Editing a nanobody against a Bacteroidota thioesterase

The target is a thioesterase from Bacteroidota, possibly a single domain of it: MSRIKLSIPDHFDYLTQMKLRIYDMNYGSHMGNDSVLSIVHEARVRFLASINAEEKNFYGLLLLMADSAIVYKKEAFYGDLLEIKISVSEIYSHGFELFYLISNVSHNLEIARIKTGMVCCDPITRKINRLPKKFAQKFR

The starting binder is a nanobody of 113 residues: QVQLVESGGGLVQPGRSLRLSCAASGYTISKSISAWYRQAPGKQRELVASISPRGFTYYADSVKGRFTISRDNGKNTVYLQMNSLKPEDTAVYYCNVDLSQYWGQGTQVTVSS

Co-folded model of the target and the binder:
């Protein structure tokens, strides 16, 4: 059985930092596997804000997560300072792929690699919609 | 060989401005994220601001609205404009490019009345 592999892209489009909070911990006193998606969700919201967008208003559309893949590398603990890097790694006709690299600045370690598939939807019809050209042009 | 040279630090009174520069050689800064970090005595080095190849920016909450990161690709230089400086901005400021291990010596910023 082969494991999921995620290659680090050649460049990143956005960088942010977050301290791990008690709400990010699991019973075993380290960052929970499910908390990774919550952490990258916050990072994604910050990235979108940097281009004057939101998930509920992405150039007039809804932006939804269609799928995700996570590769865990190292554990992280309460109070650790994380650095999250985002790449718009692939552009599709109706969405795009985001790659996230999480590093632990406190201990200089790679924590996780994450990929989320993002799709655009019409907020009224709820049907899949084409990716706005303004967004695609920013990443050509 | 990549080199990063920070400049523009100094001693200033609260409310004043400084502009930091980071000149890069041996690397084209427009290819990757450029970032400013700072480290105060007894604290971890923290990300202050970053700018991506496509111009997307990040600012730490403590500096948002006061600091502006910018880049001049022709001079291969990244800048940090620091307005409305506060005593808590006192730190050594470091430039970093491509998330590599390349760090300059840093430039001291001291905000004191």
């Amino acid at each position: 059985m082969s494991r999921i592999k995620l290659s680090i892209p050649d460049h990143f489009d956005y960088l942010t930092q977050m301290k791990l909070r008690i709400y990010d911990m699991n019973y075993g006193s380290h960052m929970g596997n499910d908390s990774v998606l919550s952490i990258v969700h916050e990072a994604r919201v910050r990235f979108l804000a940097s281009i004057n967008a939101e998930e509920k208003n992405f150039y007039g559309l809804l932006l939804l997560m269609a799928d995700s893949a996570i590769v865990y590398k190292k554990e992280a603990f309460y109070g650790d300072l994380l650095e999250i890097k985002i790449s718009v790694s692939e552009i599709y006709s109706h969405g795009f792929e985001l790659f996230y690299l999480i590093s632990n600045v406190s201990h200089n370690l790679e924590i996780a690699r994450i990929k989320t598939g993002m799709v655009c939807c019409d907020p009224i019809t709820r049907k899949i919609n084409r990716l706005p050209k303004k967004f695609a042009q920013k990443f050509r | 060989q990549v080199q990063l040279v920070e400049s523009g630090g100094g001693l200033v009174q609260p409310g004043r401005s400084l502009r930091l520069s980071c000149a890069a050689s041996g690397y084209t800064i427009s290819k990757s994220i450029s970032a400013w970090y700072r480290q105060a005595p007894g604290k971890q080095r923290e990300l202050v601001a970053s700018i991506s190849p496509r111009g997307f920016t990040y600012y730490a909450d403590s500096v948002k609205g006061r600091f502006t990161i910018s880049r001049d690709n022709g001079k291969n230089t990244v800048y940090l404009q620091m307005n409305s400086l506060k005593p808590e901005d006192t730190a050594v400021y470091y430039c970093n490019v491509d998330l590599s291990q390349y760090w300059g010596q840093g430039t001291q910023v001291t905000v004191s009345s």

Residues are numbered sequentially along each chain, with no antibody scheme applied. Every structure and binding outcome described here is computed rather than measured.

The site centres on a target strand running from Asp13 to Gln17. Nearby lie the target's strand residues Glu83 and Lys85, loop residues Phe12 and Ser106, and a helical patch that includes Phe47, Ile51, Lys138 and Phe139. The nanobody approaches with CDR2, parts of CDR1 and CDR3, and its framework. Each variant makes one edit to the incumbent, the best design so far, and is compared with it.

1. Owing to the edit of Thr57 to Ile in CDR2, the complex is predicted to strengthen. Both side chains only graze the target's Tyr14 and Ser50, so their contacts do not explain the gain. The effect may be indirect, since the binder's neighbouring Phe56 now reaches the target's Asp13. This variant becomes the incumbent.

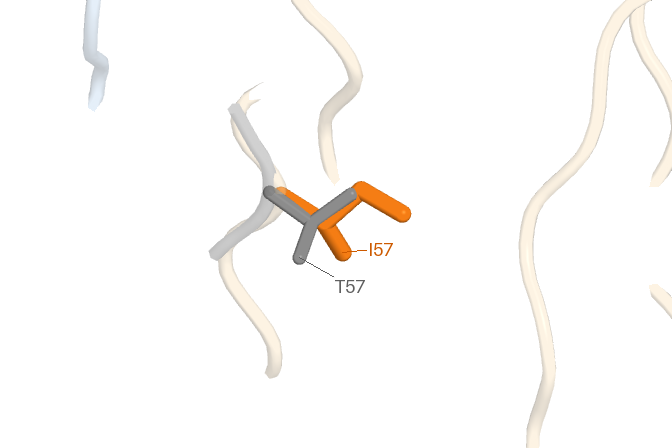
Thr57 to Ile, with the old side chain gray and the new one orange; target residues, blue in these close-ups, are too distant to be drawn here. Here and below, any dashes link polar atoms that lie close in one sampled model; the text counts only contacts that most of the models share.

2. For the Arg54 to Lys variant, in CDR2, the predicted affinity holds steady. Arginine forms a salt bridge with the target's Asp13, hydrogen-bonds to the Lys138 backbone and rests against Phe139. Lysine merely brushes the target's Lys138 and Arg140, and the binder's Phe56 leaves Asp13. These losses cost surprisingly little, perhaps because the positive charge remains. The incumbent stays.

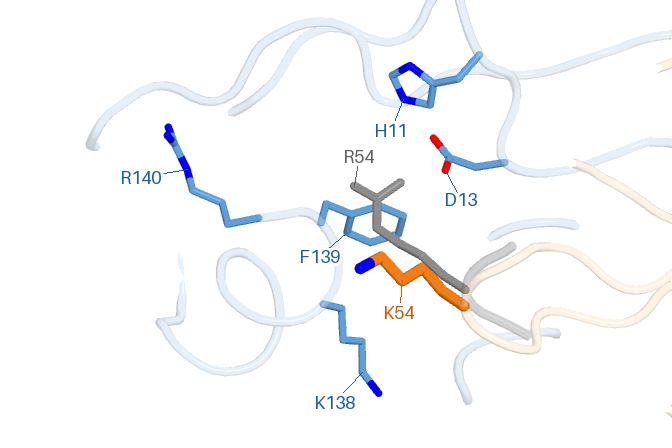
Arg54 to Lys, with the target's Asp13, Lys138, Phe139 and Arg140.

3. The modelled grip of the Ile57 to Leu variant loosens. Leucine is just as remote from the target's Tyr14 and Ser50, but elsewhere the binder's Ser50 loses the target's Leu15, Ser52 loses its hydrogen bond to the Asp13 backbone, and Phe56 leaves Asp13. Moving the side chain's branch point may alter how CDR2 sits. Ile57 is kept.

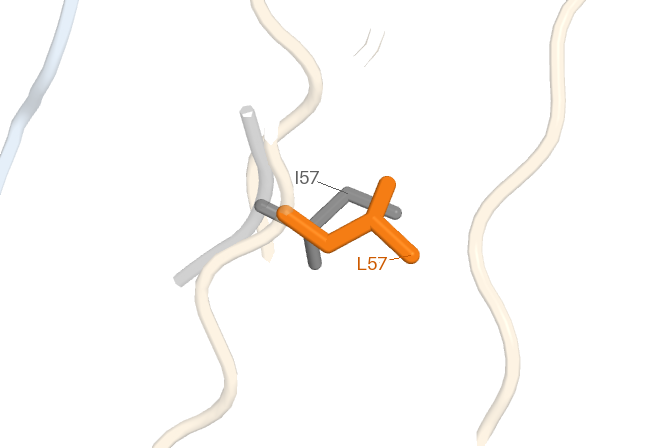
Ile57 to Leu, with no target residue near enough to draw.

4. Owing to the edit of the binder's Ser50 to Trp, in CDR2, the computed complex weakens. Serine lies against the target's Leu15; tryptophan adds contact with Tyr14 and a hydrogen bond to the Leu15 backbone. However, the pose shifts: framework Leu47 loses the target's Thr16 and its backbone bond to Gln17, and the binder's Ser52 releases the Asp13 backbone. The large ring seems to displace its neighbours from the strand, and serine stays.

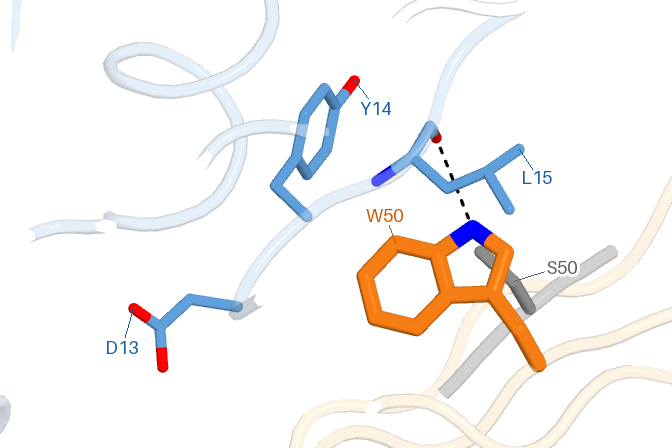
Binder Ser50 to Trp, with the target's Asp13, Tyr14 and Leu15.

5. For the Arg54 to Ile variant, the predicted affinity declines. Isoleucine nestles against the target's Ile51, Lys138 and Phe139 but cannot form a salt bridge with Asp13. The nanobody shifts, bringing its Ser32 and Ile33 into hydrogen bonds with the target's Phe12 backbone while its Leu47 and Ser50 lose contacts along Leu15 to Gln17. The new contacts apparently do not compensate, and the edit is dropped.

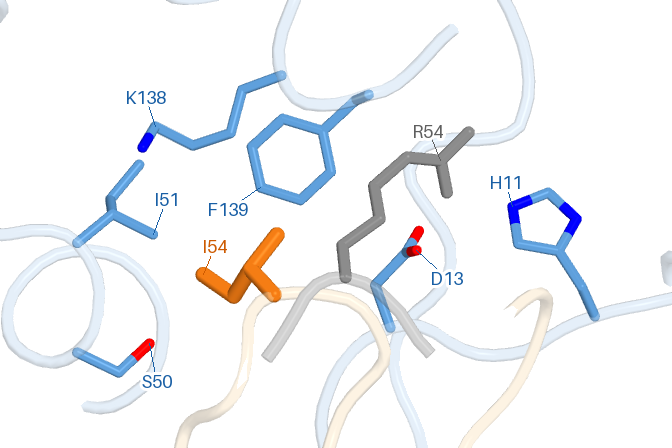
Arg54 to Ile, with the target's Asp13, Ile51, Lys138 and Phe139.

6. The grip of the Ile57 to Phe variant is expected to loosen. The ring still only skims the target's Tyr14 and Ser50, and the contacts offer no explanation. Hydrophobicity alone does not seem to account for the preference for isoleucine, which remains.

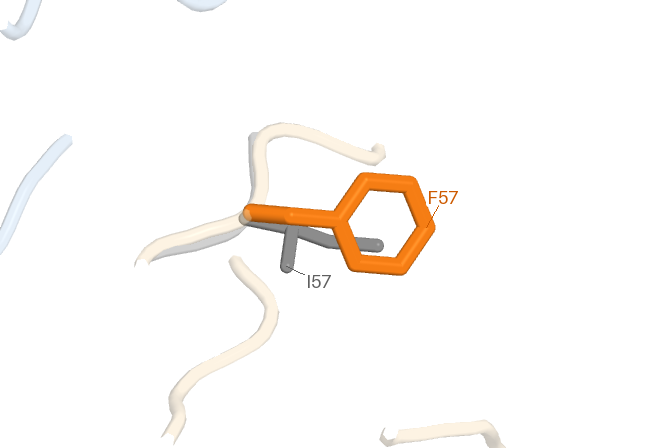
Ile57 to Phe, with no target residue within drawing distance.

7. Owing to the edit of Phe56 to Leu in CDR2, the predicted complex strengthens greatly. Phenylalanine touches the target's Asp13, Phe47, Ile51 and Phe139. Leucine keeps the hydrophobic partners and trades Asp13 for the target's Tyr14 and Ser50. The binder's Ser50 also gains a hydrogen bond to the Leu15 backbone, and the Arg54 backbone gains one to Lys138. The smaller, more flexible side chain probably fits this hydrophobic patch better and lets CDR2 settle against the strand. This variant is the new incumbent.

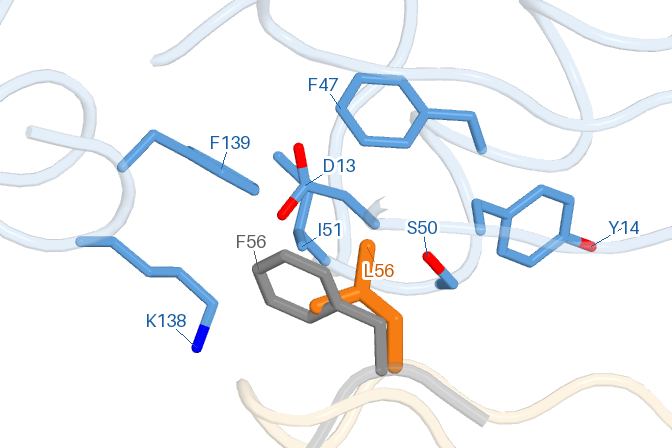
Phe56 to Leu, with the target's Asp13, Tyr14, Phe47, Ser50, Ile51 and Phe139.

8. For the Ala35 to Gln variant, in CDR1, the computed affinity declines sharply. Alanine makes only glancing contact with the target's Leu15, while with glutamine the complex cannot be placed reliably. There may be no room for a longer, polar side chain beside that leucine. Alanine is retained.

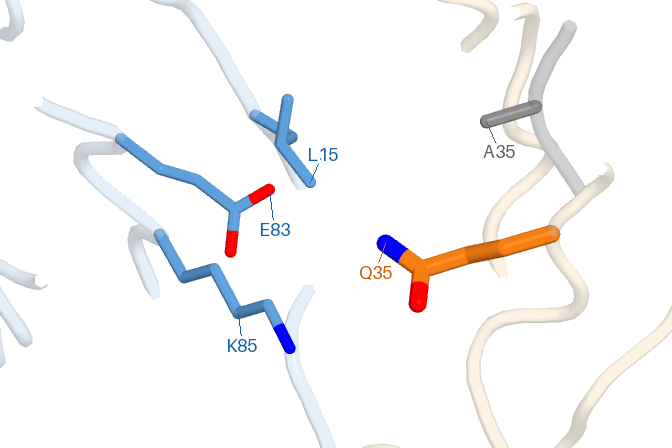
Ala35 to Gln, with the target's Leu15, Glu83 and Lys85.

9. The predicted grip of the Arg54 to Glu variant loosens severely. In the incumbent, arginine pairs with the target's Asp13, lies against Phe139 and hydrogen-bonds to the backbone of Lys138 and Arg140. Glutamate yields no trustworthy pose, plausibly because its negative charge repels Asp13. The edit is discarded.

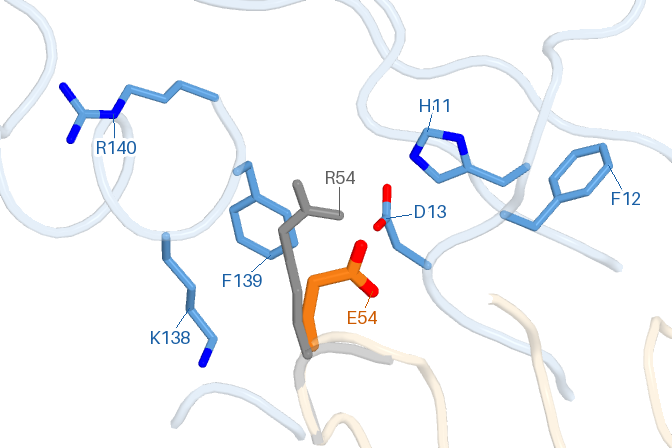
Arg54 to Glu, overlaid on the incumbent's pose, with the target's Asp13, Lys138, Phe139 and Arg140.

10. With the edit of Leu99 to Trp in CDR3, the modelled complex stays about as strong as before. Leucine touches the target's Phe12 and Lys85, and tryptophan keeps only Lys85. This position appears to tolerate bulk without profiting from it, so leucine stays.

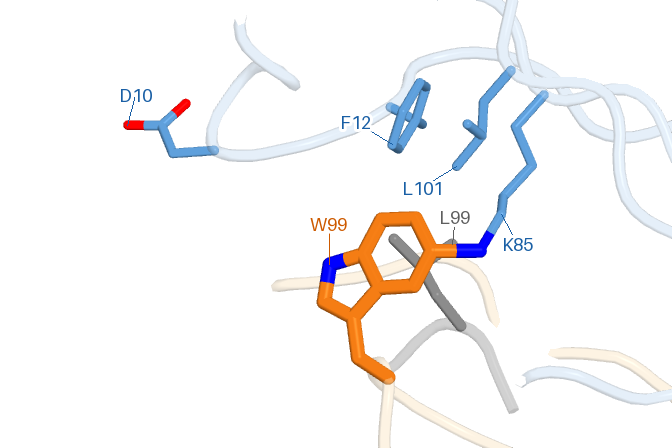
Leu99 to Trp, with the target's Asp10, Phe12 and Lys85.

11. For the Ser52 to Asn variant, in CDR2, the predicted affinity falls steeply. Serine sits against the target's Asp13 and hydrogen-bonds to its backbone; with asparagine, the binding arrangement becomes uncertain. Asparagine can also donate hydrogen bonds, but it may be too long for so close an approach. Ser52 is kept.

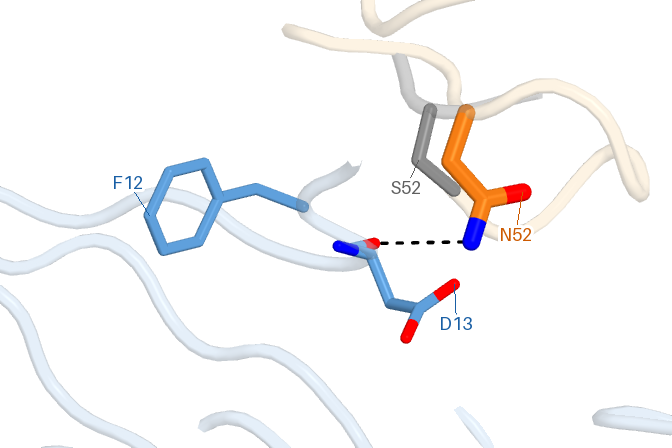
Ser52 to Asn, with the target's Phe12 and Asp13.

12. The computed grip of the Arg54 to Leu variant loosens greatly. Leucine rests on the target's Lys138 and Phe139 but gives up arginine's salt bridge and hydrogen bonds, and the binder's Leu56 loses the target's Tyr14. As with isoleucine, hydrophobic contact seems a poor substitute for charge. The incumbent is unchanged.

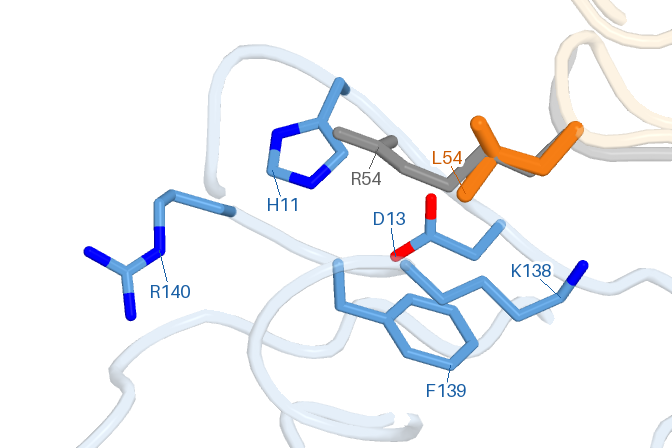
Arg54 to Leu, with the target's Asp13, Lys138 and Phe139.

13. Owing to the edit of Arg54 to Tyr, the complex is predicted to weaken greatly. No dependable pose emerges. Tyrosine offers reach and a hydroxyl group, but presumably cannot replace a positive charge near the target's Asp13. Arginine stays.

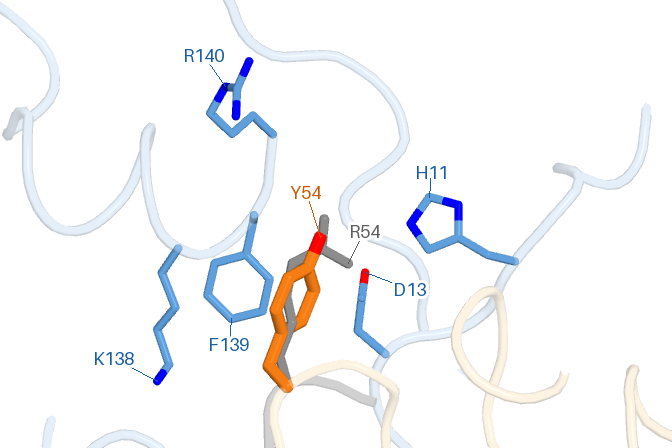
Arg54 to Tyr, with the target's Asp13, Lys138 and Phe139.

14. For the Arg54 to Ser variant, the expected affinity declines sharply. The placement is unreliable, so no new contacts can be read. Serine is uncharged and probably too short to span from the target's Asp13 to Phe139 as arginine does. It is not carried forward.

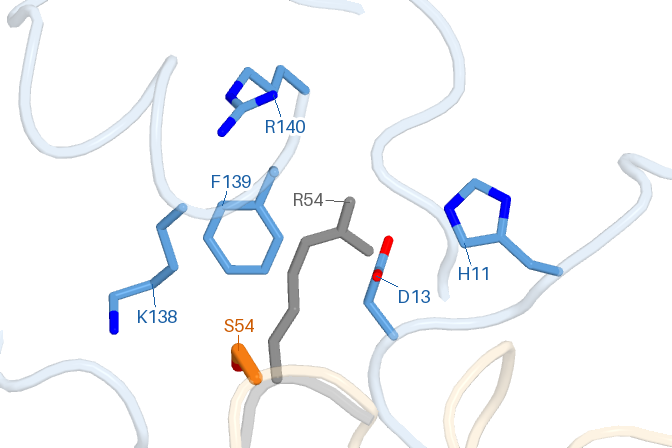
Arg54 to Ser, with the target's Asp13, Lys138 and Phe139.

15. The modelled grip of the Arg54 to Asn variant loosens greatly. Its position on the target is left unresolved, which suggests that a neutral amide cannot stand in for a long, positive side chain beside the target's Asp13. The incumbent stands.

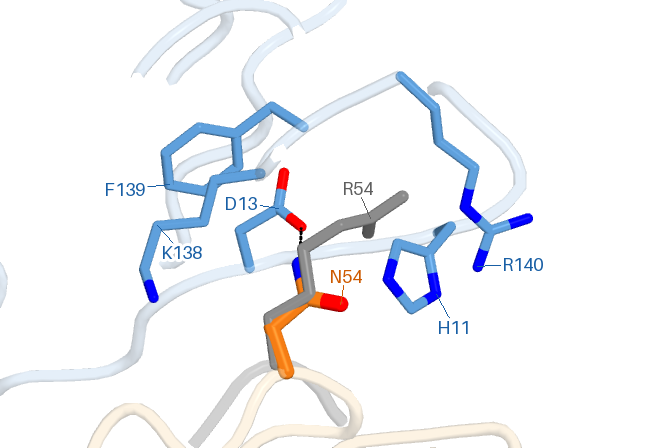
Arg54 to Asn, with the target's Asp13, Lys138 and Arg140.

16. Owing to the edit of Tyr58 to Thr in CDR2, the predicted complex weakens substantially. Tyrosine lies along the target's Tyr14 and Thr16 and hydrogen-bonds to the Gln17 backbone, whereas threonine reaches only Tyr14. The binder's Leu47 loses Thr16, and its Ser50 and Ser52 lose their bonds to the strand's backbone. New hydrogen bonds from CDR3 Leu99 and Ser100 to the target's Lys85 do not make up the difference. The ring likely helps seat CDR2 along the strand, and it is retained.

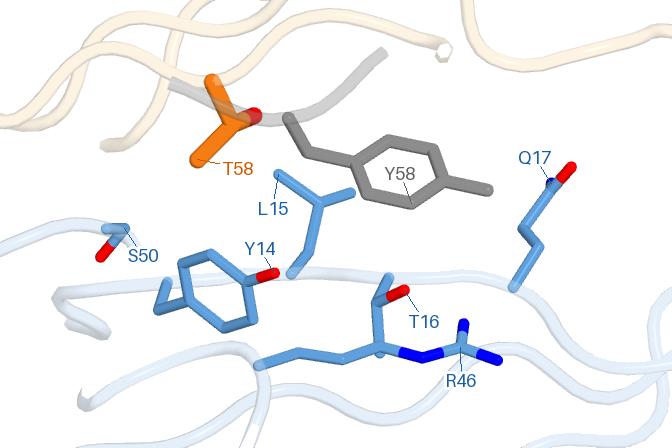
Tyr58 to Thr, with the target's Tyr14, Leu15, Thr16 and Gln17.

17. For the Tyr58 to Glu variant, the computed affinity drops steeply. No credible pose is found. Glutamate is longer than threonine, but it probably cannot reproduce the ring's flat contact with the target's Tyr14 and Thr16. Tyr58 stays.

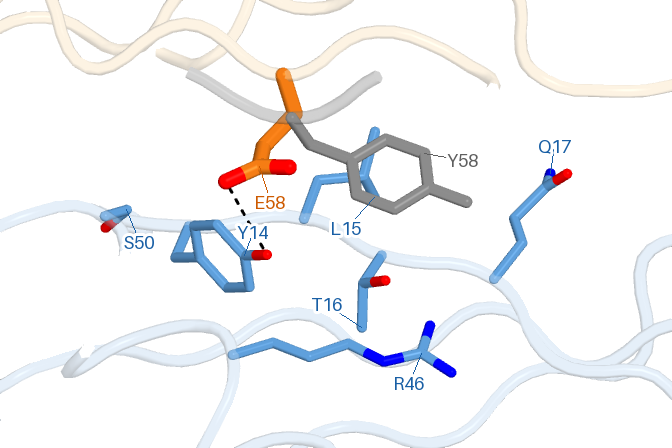
Tyr58 to Glu, with the target's Tyr14, Thr16, Gln17 and Arg46.

18. The predicted grip of the Arg54 to Lys variant, now made alongside Leu56, tightens. Lysine gives up arginine's hydrogen bonds to the backbone of the target's Lys138 and Arg140. It keeps the Asp13 salt bridge and the bond from its own backbone to Lys138, and lies against both Lys138 and Phe139. The same edit was neutral beside Phe56, so Leu56 may position the loop in a way that suits lysine. This variant becomes the incumbent.

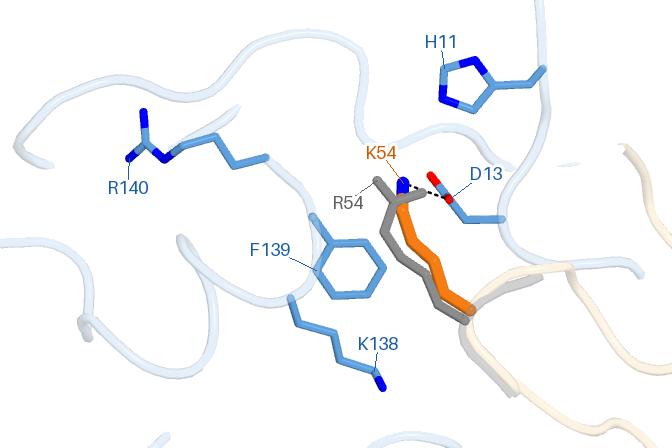
Arg54 to Lys, with the target's Asp13, Lys138, Phe139 and Arg140.

The best design overall combines Thr57 to Ile, Phe56 to Leu and Arg54 to Lys. It is predicted to bind far better than the start, with a confidently modelled interface: QVQLVESGGGLVQPGRSLRLSCAASGYTISKSISAWYRQAPGKQRELVASISPKGLIYYADSVKGRFTISRDNGKNTVYLQMNSLKPEDTAVYYCNVDLSQYWGQGTQVTVSS

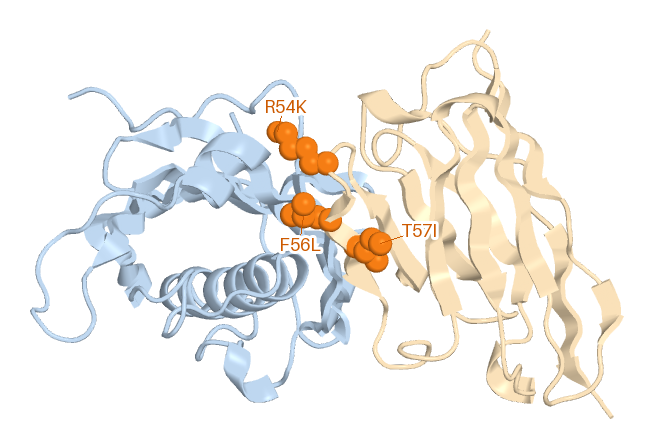
The whole final complex, with the target pale blue, the binder pale orange and the side chains that differ from the start as orange spheres.

The predictions favor a binder that lies closely along the target's strand from Asp13 to Gln17. The binder's small Ser50 and Ser52 and its aromatic Tyr58 hydrogen-bond to that backbone, while its Ile33 and Leu47 add hydrophobic contact around Leu15. Framework Tyr37 and Gln44 bond to the target's Glu83 and Ser106 throughout, though neither is tested by an edit.

The models also favor leucine at binder position 56, against the target's Phe47, Ile51 and Phe139, and a long, positive side chain at 54, near Asp13, preferably lysine once Leu56 is present. Isoleucine is preferred at 57 despite its slight contact, and 99 accepts leucine or tryptophan. They disfavor larger side chains at 35, 50 and 52, neutral or acidic ones at 54, leucine or phenylalanine at 57, and loss of the ring at 58.